The target was a pentapeptide repeat-containing protein from Fibrobacter.

Target sequence: MAPGKYIGQVFTEKVEICEGESTFENCVFEEGVLVKGNTKSHFLSGEFPSASFKACSFRGENEPSVSLWHFAQCSFVNCQMFSENCVTLRIDAGAHGTFNNCKIDYTKCAAAIMIEASGDFENCSFRCSGDVVGELSALPVYFDANNKERTRFVNNTLNGERL

Starting minibinder: MKLEEFVELIKEKMSGRSEFQRKMVDMVLDLFEIYMENPGSDPDEGEEIIRDYLRNELGFDERSIDIYLQYVLDLVEIYEELVENE

The predicted pose of the binder on its target:
């Protein structure tokens, strides 16, 4: 997908962002979004992809509705996201995401934050729609070993209860 | 281009990234130098040296090892293309 500014669009196929800077406002991602660097070119250029999402929604079925990979850097404000049979959000391989006032719905795990990745979740609402009871009551996010300290949580809720 | 000059070039290109990202790049560059300074080695043997180090000395799981190794190999390809075109 070409870098640019997109407003009020509905994307019926998976959106892949691999370069440049993009902004999305009031968009619907029916098959989710993947933002990923190309380390074979971007290590030399220093120009990994970035994207800003405002008032967007993301759906996934058997994959994350939002995936940030290979040093991608993204922001999400007033967004909502859900994956039916997978973690809803994946931040991986040095990527970073900021999430402000977002709704992150999930069945088993809301987010996976993997190797050297990080997140910033402020004023977010995590909501479990599955039948899992007790096992995920304290933490809706999976971390690789020693990765939790890279991610910030401020004023978030899980099923209406403060985290 | 000398190996050390290339390493400094990548560090400069990545200097604007976050502290965490720069630390990851530093480790990848350290591994890259180890890989390149393994003279006369079979390429598969050089990769296994990196895997064993990450696994046994740093305790990384196989998925993390695969990612670091891929980045090392990407740097090798970049460097060899730069040297070849000089």
């Amino acid at each position: 997908m070409a870098p640019g500014k997109y407003i009020g669009q509905v994307f019926t196929e998976k959106v892949e962002i691999c370069e440049g800077e993009s902004t999305f406002e009031n968009c619907v991602f029916e098959e989710g979004v993947l933002v990923k660097g190309n380390t074979k070119s971007h290590f030399l250029s220093g120009e990994f992809p970035s994207a800003s999402f405002k008032a967007c929604s993301f759906r996934g079925e058997n994959e994350p509705s939002v995936s940030l990979w290979h040093f991608a850097q993204c922001s999400f404000v007033n967004c909502q996201m859900f994956s039916e049979n997978c973690v809803t959000l994946r931040i991986d391989a040095g990527a970073h995401g900021t999430f402000n006032n977002c709704k992150i719905d999930y069945t088993k795990c809301a987010a996976a934050i993997m190797i050297e990745a990080s997140g910033d979740f402020e004023n977010c609402s995590f909501r479990c729609s599955g039948d899992v009871v007790g096992e995920l009551s304290a933490l809706p996010v999976y971390f690789d070993a020693n990765n939790k300290e890279r991610t910030r949580f401020v004023n978030n809720t899980l099923n209406g209860e403060r985290l | 281009m000398k190996l050390e000059e290339f390493v400094e070039l990548i560090k400069e290109k990545m200097s604007g990234r976050s502290e965490f990202q720069r630390k990851m790049v530093d480790m990848v560059l350290d591994l890259f130098e180890i890989y390149m300074e393994n003279p006369g080695s079979d390429p598969d043997e050089g990769e296994e040296i990196i895997r064993d180090y990450l696994r046994n000395e740093l305790g990384f799981d196989e998925r993390s090892i695969d990612i670091y190794l891929q980045y090392v190999l990407d740097l090798v390809e970049i460097y060899e293309e730069l040297v070849e075109n000089e």

All structures and effects on binding described here were computed, not measured.

Round 1 put serine in place of Phe20, in the binder's second helix, and predicted affinity increased. The phenylalanine had rested against the target's Arg150, whereas the serine formed a hydrogen bond with it. A small polar group may have suited this charged neighbor better than a ring did. Although binder Tyr68 lost its hydrogen bond to target Glu116, this design became the running best.

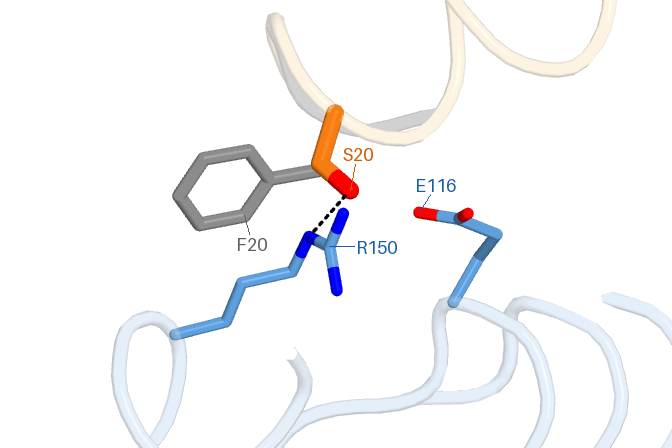
Serine (orange) in place of Phe20 (gray), with target Glu116 and Arg150 in blue. The close-ups each come from a single predicted structure, whose polar contacts are dashed; the discussion ignores those that don't recur across predictions.

Round 2 tried serine in place of Asp42, with no appreciable change in predicted binding. Neither side chain at this binder loop position made lasting contact with the target, and the aspartate stayed.

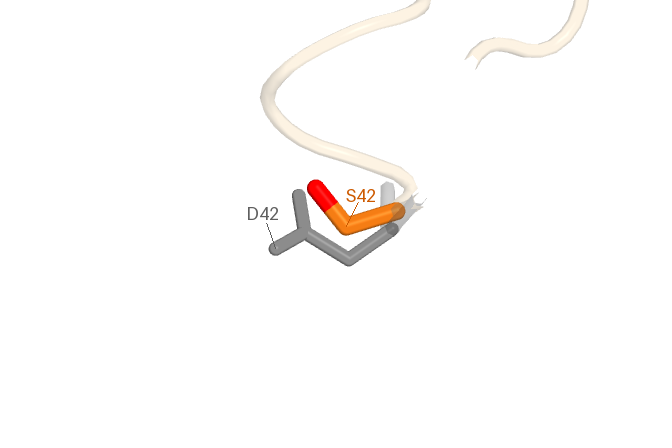
Serine in place of Asp42, with no target residue near enough to draw.

In round 3, valine in place of Arg17 was predicted to weaken binding. From a binder loop, the arginine had lain against target Phe48 and hydrogen-bonded to the backbone of target Phe71. Valine, short and nonpolar, did neither, and binder Ser20 also lost its bond to target Arg150. The replacement was dropped.

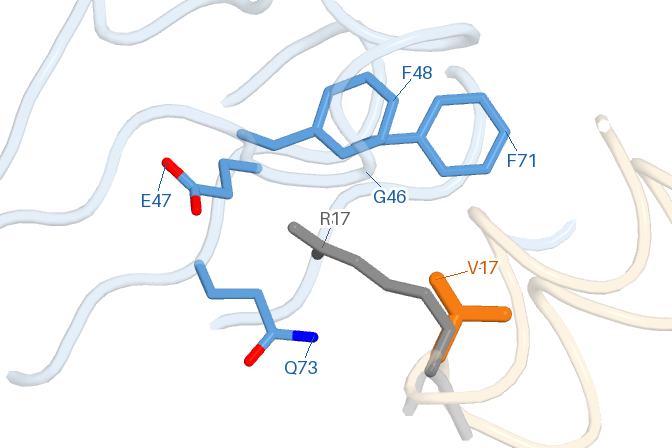
Valine in place of Arg17, near target Phe48, Phe71 and Gln73.

Round 4 combined phenylalanine in place of Ile10, methionine in place of Arg17 and phenylalanine in place of Val25. Predicted affinity decreased sharply, and none was kept. Both new rings met target Phe43, with position 10 leaving target Leu44 and position 25 leaving target Phe71. The methionine touched the target's Phe48 and Phe71 but lacked arginine's backbone hydrogen bond. Crowding around Phe43 may have contributed, though no single replacement could be blamed.

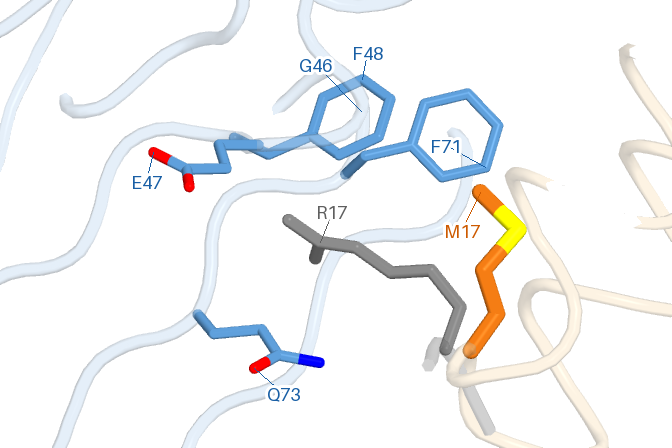
Methionine in place of Arg17, near target Phe48 and Phe71.

With lysine in place of Tyr71, in the binder's fourth helix, round 5 came out behind in the prediction. The tyrosine had nestled among the target's Thr39, Phe43, His70 and Phe71, hydrogen-bonding to His70. Lysine formed hydrogen bonds with Thr39 and His70 but gave up the packing, suggesting that polar contacts could not stand in for the ring. The tyrosine remained.

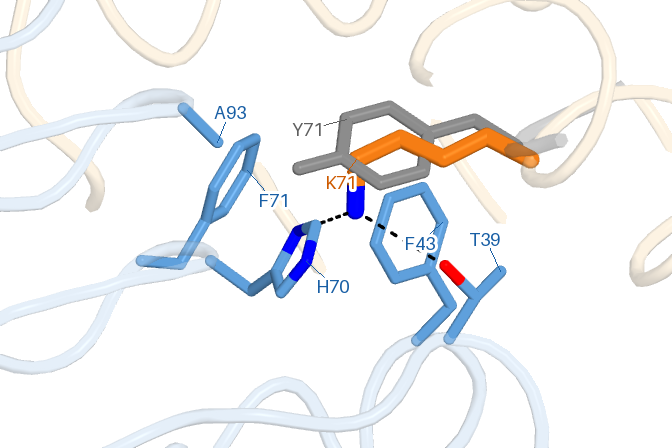
Lysine in place of Tyr71, among target Thr39, Phe43, His70 and Phe71.

Round 6 placed alanine in place of Arg17 and was predicted to diminish binding. Like valine, alanine lost the contacts with target Phe48 and the backbone of target Phe71. This time binder Ser20 held its hydrogen bond, which pointed to the arginine's own contacts as the likely cost in both rounds. Arg17 was retained.

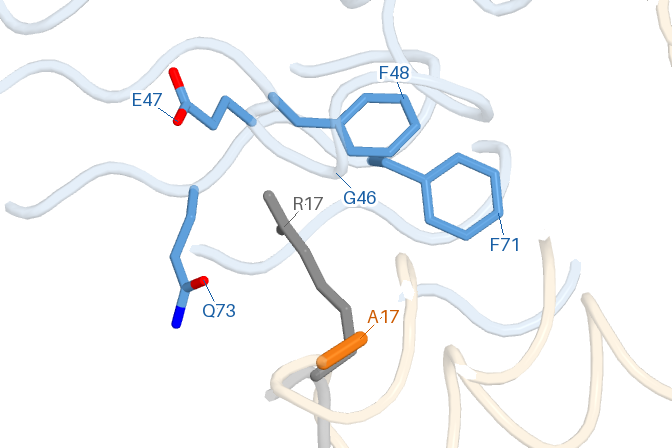
Alanine in place of Arg17, near target Phe48 and Phe71.

Round 7 introduced tyrosine in place of Arg63, in the fourth helix, and left predicted affinity essentially unchanged. The arginine had formed a salt bridge with target Asp92 but sat near the like charge of target Arg90. Tyrosine hydrogen-bonded to both and preserved the packing against target Met114 and Ile115. Losing an attraction may have offset relieving a repulsion. The running best stood.

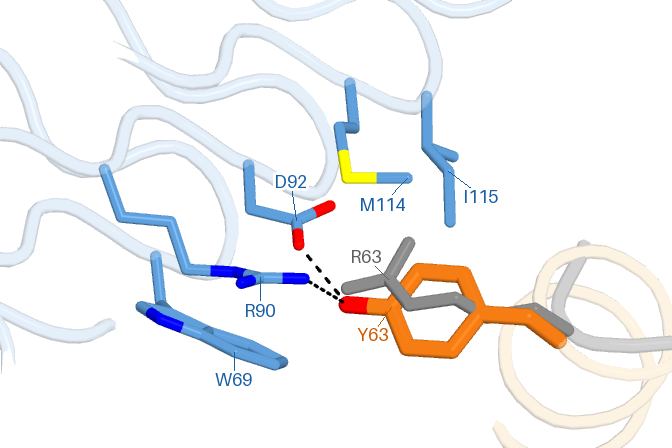
Tyrosine in place of Arg63, beside target Arg90, Asp92, Met114 and Ile115.

In round 8, glutamate in place of Gln70 made little difference to predicted binding. The glutamine, in the fourth helix, had no persistent target contact, and the glutamate only grazed target His70. It was not adopted.

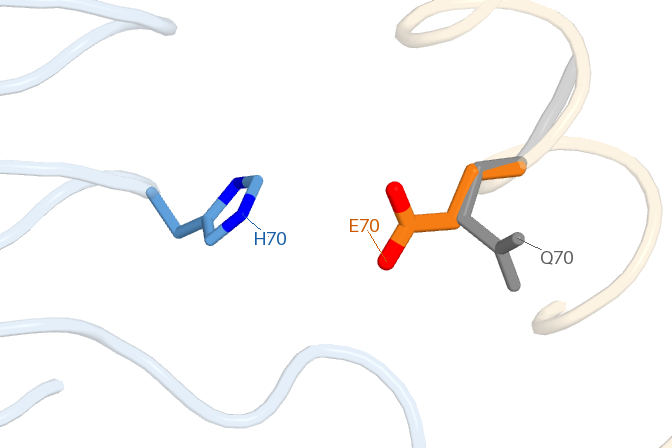
Glutamate in place of Gln70, near target His70.

Round 9 brought together threonine in place of Gln21, alanine in place of Arg63 and tyrosine in place of Asp74. The set was predicted to destabilize the complex greatly and was discarded. Threonine preserved the glutamine's contacts with target Phe71 and Gly94, but alanine abandoned the target patch around Asp92 and Ile115. The tyrosine exchanged aspartate's hydrogen bond to target Thr39 for one to the backbone of target Asn38, and reached target Phe43. Either the vacated patch or the added bulk might have been costly.

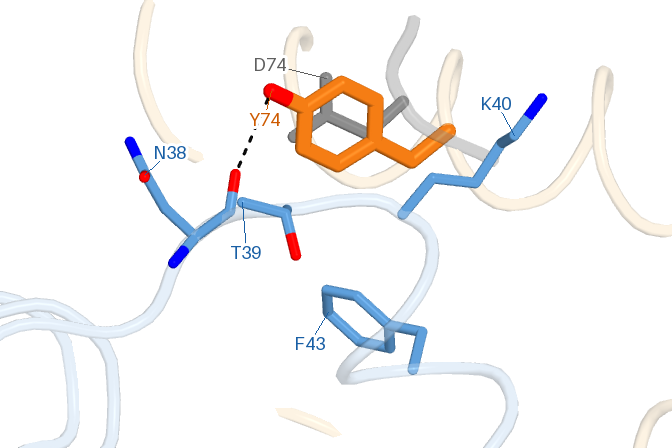
Tyrosine in place of Asp74, beside target Asn38, Thr39, Lys40 and Phe43.

Proline in place of Glu19, in round 10, had no clear effect on predicted affinity. Neither residue engaged the target from this spot near the start of the second helix, and the glutamate was kept.

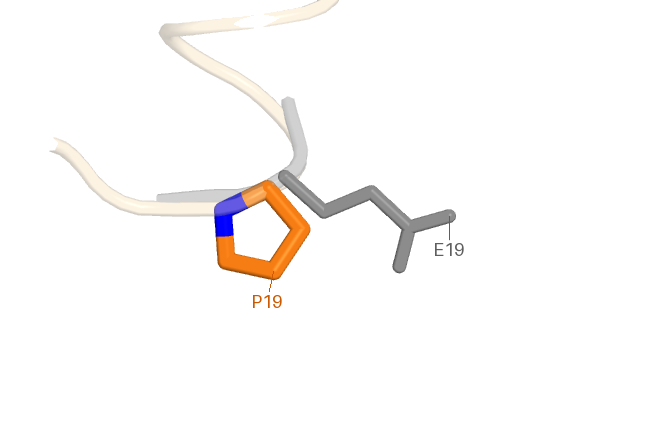
Proline in place of Glu19, with no target residue near enough to draw.

Round 11 joined proline in place of Ser18, leucine in place of Met27 and tyrosine in place of Arg63. Together they were predicted to strengthen binding, and all were carried into the new running best. The proline gave the binder's loop a contact with target Gln73 that serine had lacked, and may have stiffened it. Position 27 stayed clear of the target, while the tyrosine again hydrogen-bonded to target Arg90 and Asp92. Elsewhere, binder Lys23 gained a salt bridge to target Glu116, and binder Ser20 lost its bond to target Arg150, so that bond was apparently dispensable. Because the tyrosine alone had been neutral, the gain probably required one or both of the other replacements.

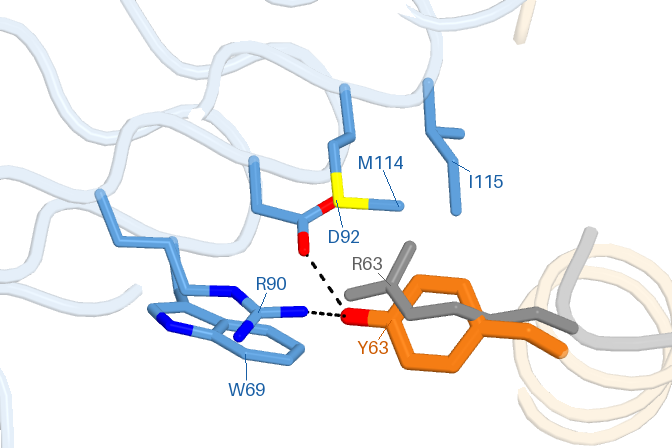
Tyrosine in place of Arg63, with target Arg90, Asp92, Met114 and Ile115.

Round 12 tested arginine in place of Met24, serine in place of Glu77 and methionine in place of Ile78. It came out far behind in the prediction and was set aside. No reliable bound arrangement emerged, so the new contacts were unknown. Previously, Met24 had lain against target Phe71, Ala93 and Glu116, Glu77 had formed a salt bridge with target Lys40, and Ile78 had touched target Lys40 and Leu44. Putting a charge into a partly nonpolar site while removing a salt bridge was one possible explanation.

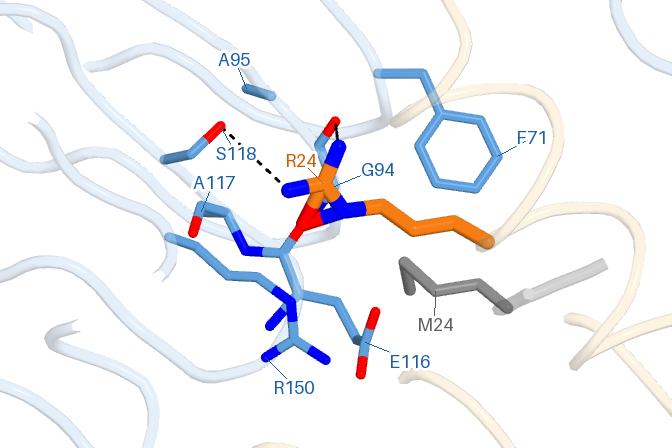
Arginine in place of Met24, near target Phe71, Glu116 and Arg150.

In round 13, the fourth helix received glutamate in place of Ile67, alanine in place of Leu75 and tyrosine in place of Glu77. Predicted affinity decreased steeply. The glutamate still touched target Ile115, now setting a charge beside a hydrophobic residue, and the tyrosine met target Lys40 without a salt bridge. Alanine lost leucine's contact with target Phe43, as did binder Met14, Val25 and Tyr71. The hydrophobic cluster seemed to have loosened, and the whole set was rejected.

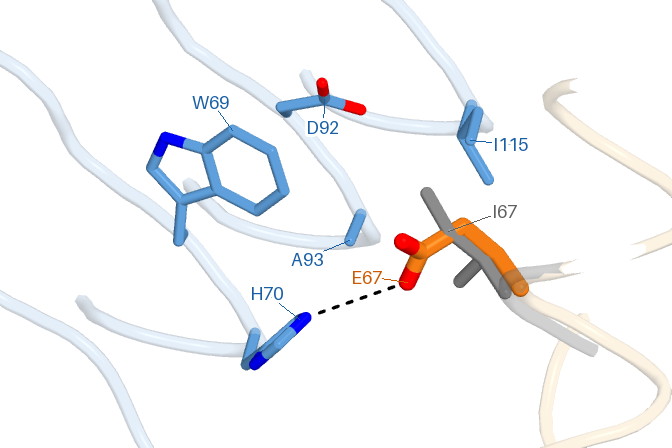
Glutamate in place of Ile67, near target His70, Ala93 and Ile115.

Isoleucine in place of Gln21, in the second helix, was predicted to weaken binding in round 14. It still leaned on target Phe71 but could not reproduce glutamine's hydrogen bonds to the backbone of target Phe71 and Gly94. Binder Arg17 also lost its hold on target Phe48 and Phe71, suggesting that the glutamine helped position the neighboring loop. Gln21 stayed.

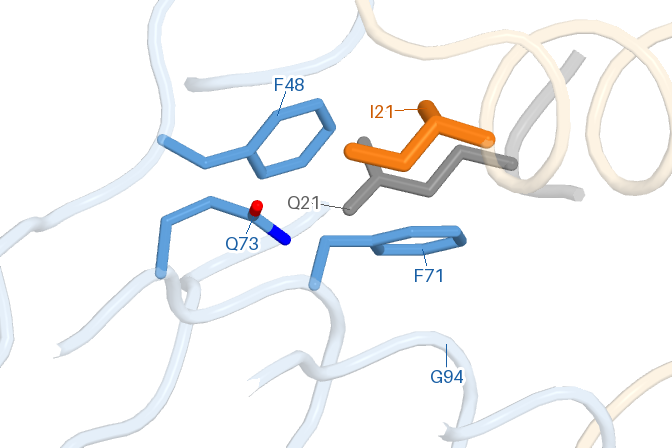
Isoleucine in place of Gln21, near target Phe48, Phe71 and Gly94.

Round 15 set arginine in place of Lys23, in the same helix, and predicted binding held about level. Both side chains formed a salt bridge with target Glu116 while lying near the like charge of target Arg150. The running best kept its lysine.

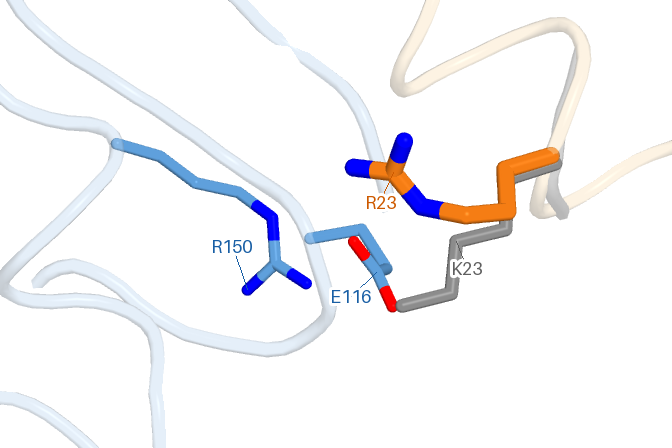
Arginine in place of Lys23, near target Glu116 and Arg150.

Round 16 used methionine in place of Ile10, tryptophan in place of Arg17 and histidine in place of Tyr68. These were predicted to diminish binding and were not retained. Methionine only brushed target Phe43, where isoleucine had fitted against both Phe43 and Leu44. Tryptophan met target Phe48 and Phe71 but lacked arginine's hydrogen bonds to the Phe71 backbone and target Gln73. Histidine traded tyrosine's contact with target Ile115 for a hydrogen bond to target Glu116. Their separate effects could not be resolved.

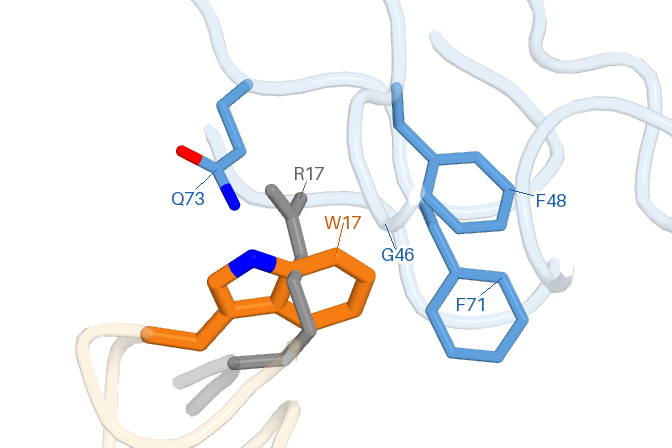
Tryptophan in place of Arg17, beside target Phe48, Phe71 and Gln73.

Round 17 combined tyrosine in place of Arg17, isoleucine in place of Ser64 and serine in place of Asp74. The complex was predicted to be strongly destabilized, and the running best stood. Tyrosine still touched target Phe48 but hydrogen-bonded to the backbone of target Gly46 and Phe48 rather than to target Phe71 and Gln73. Position 64 stayed against target Ile115, and position 74 kept its bond to target Thr39, though it no longer offered a negative charge near target Lys40. Binder Lys23 also lost its salt bridge. The contacts did not fully explain so large a decline.

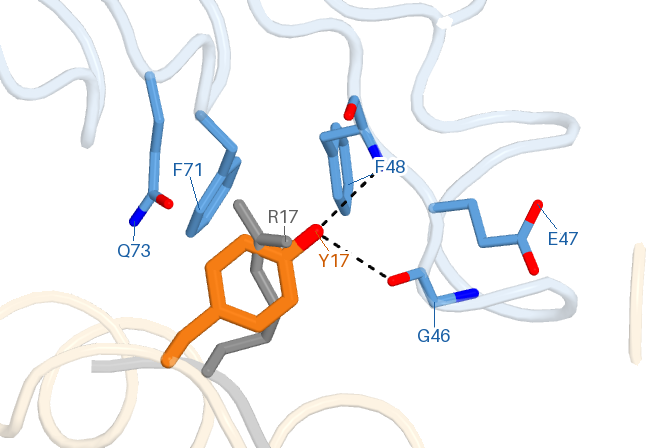
Tyrosine in place of Arg17, near target Gly46, Phe48, Phe71 and Gln73.

The best design overall was that of round 11, with proline in place of Ser18, serine in place of Phe20, leucine in place of Met27 and tyrosine in place of Arg63. It came out far ahead of the starting binder in the prediction, with a confidently modelled interface.

Final minibinder: MKLEEFVELIKEKMSGRPESQRKMVDLVLDLFEIYMENPGSDPDEGEEIIRDYLRNELGFDEYSIDIYLQYVLDLVEIYEELVENE

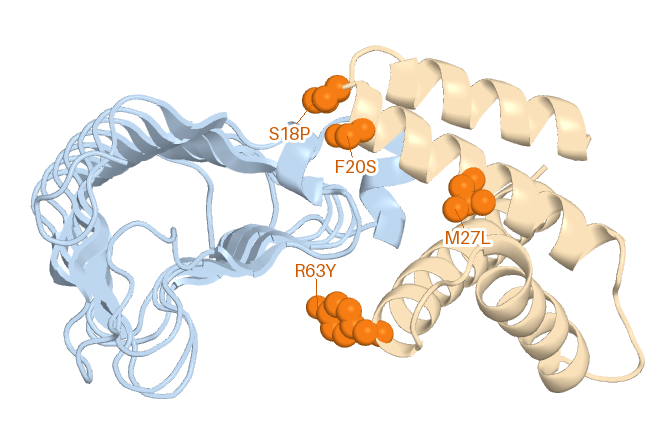
The final complex, with the target pale blue, the binder pale orange and the side chains that differ from the start shown as orange spheres.

For this target, the predictions favored nonpolar cover over its Phe43, Leu44, Phe48 and Phe71, supplied by binder Ile10, Met14, Met24, Val25, Leu75 and Ile78 and the ring of Tyr71. They also favored polar side chains able to reach the target's backbone, namely binder Arg17 and Gln21. Single replacements gave the clearest support for keeping binder Arg17, Gln21 and Tyr71.

Around this center, the favored design had serine at binder position 20 and proline at 18. Either lysine or arginine at 23 suited target Glu116, and either tyrosine or arginine at 63 suited the patch around target Asp92. Acidic residues at binder positions 74 and 77 faced target Lys40, although they were changed only alongside other replacements.

The predictions argued against short nonpolar side chains at binder position 17, a purely hydrophobic one at 21 and lysine for the ring at 71. Less certainly, they disfavored extra rings or lost packing around target Phe43, and new charges at binder positions 24 and 67.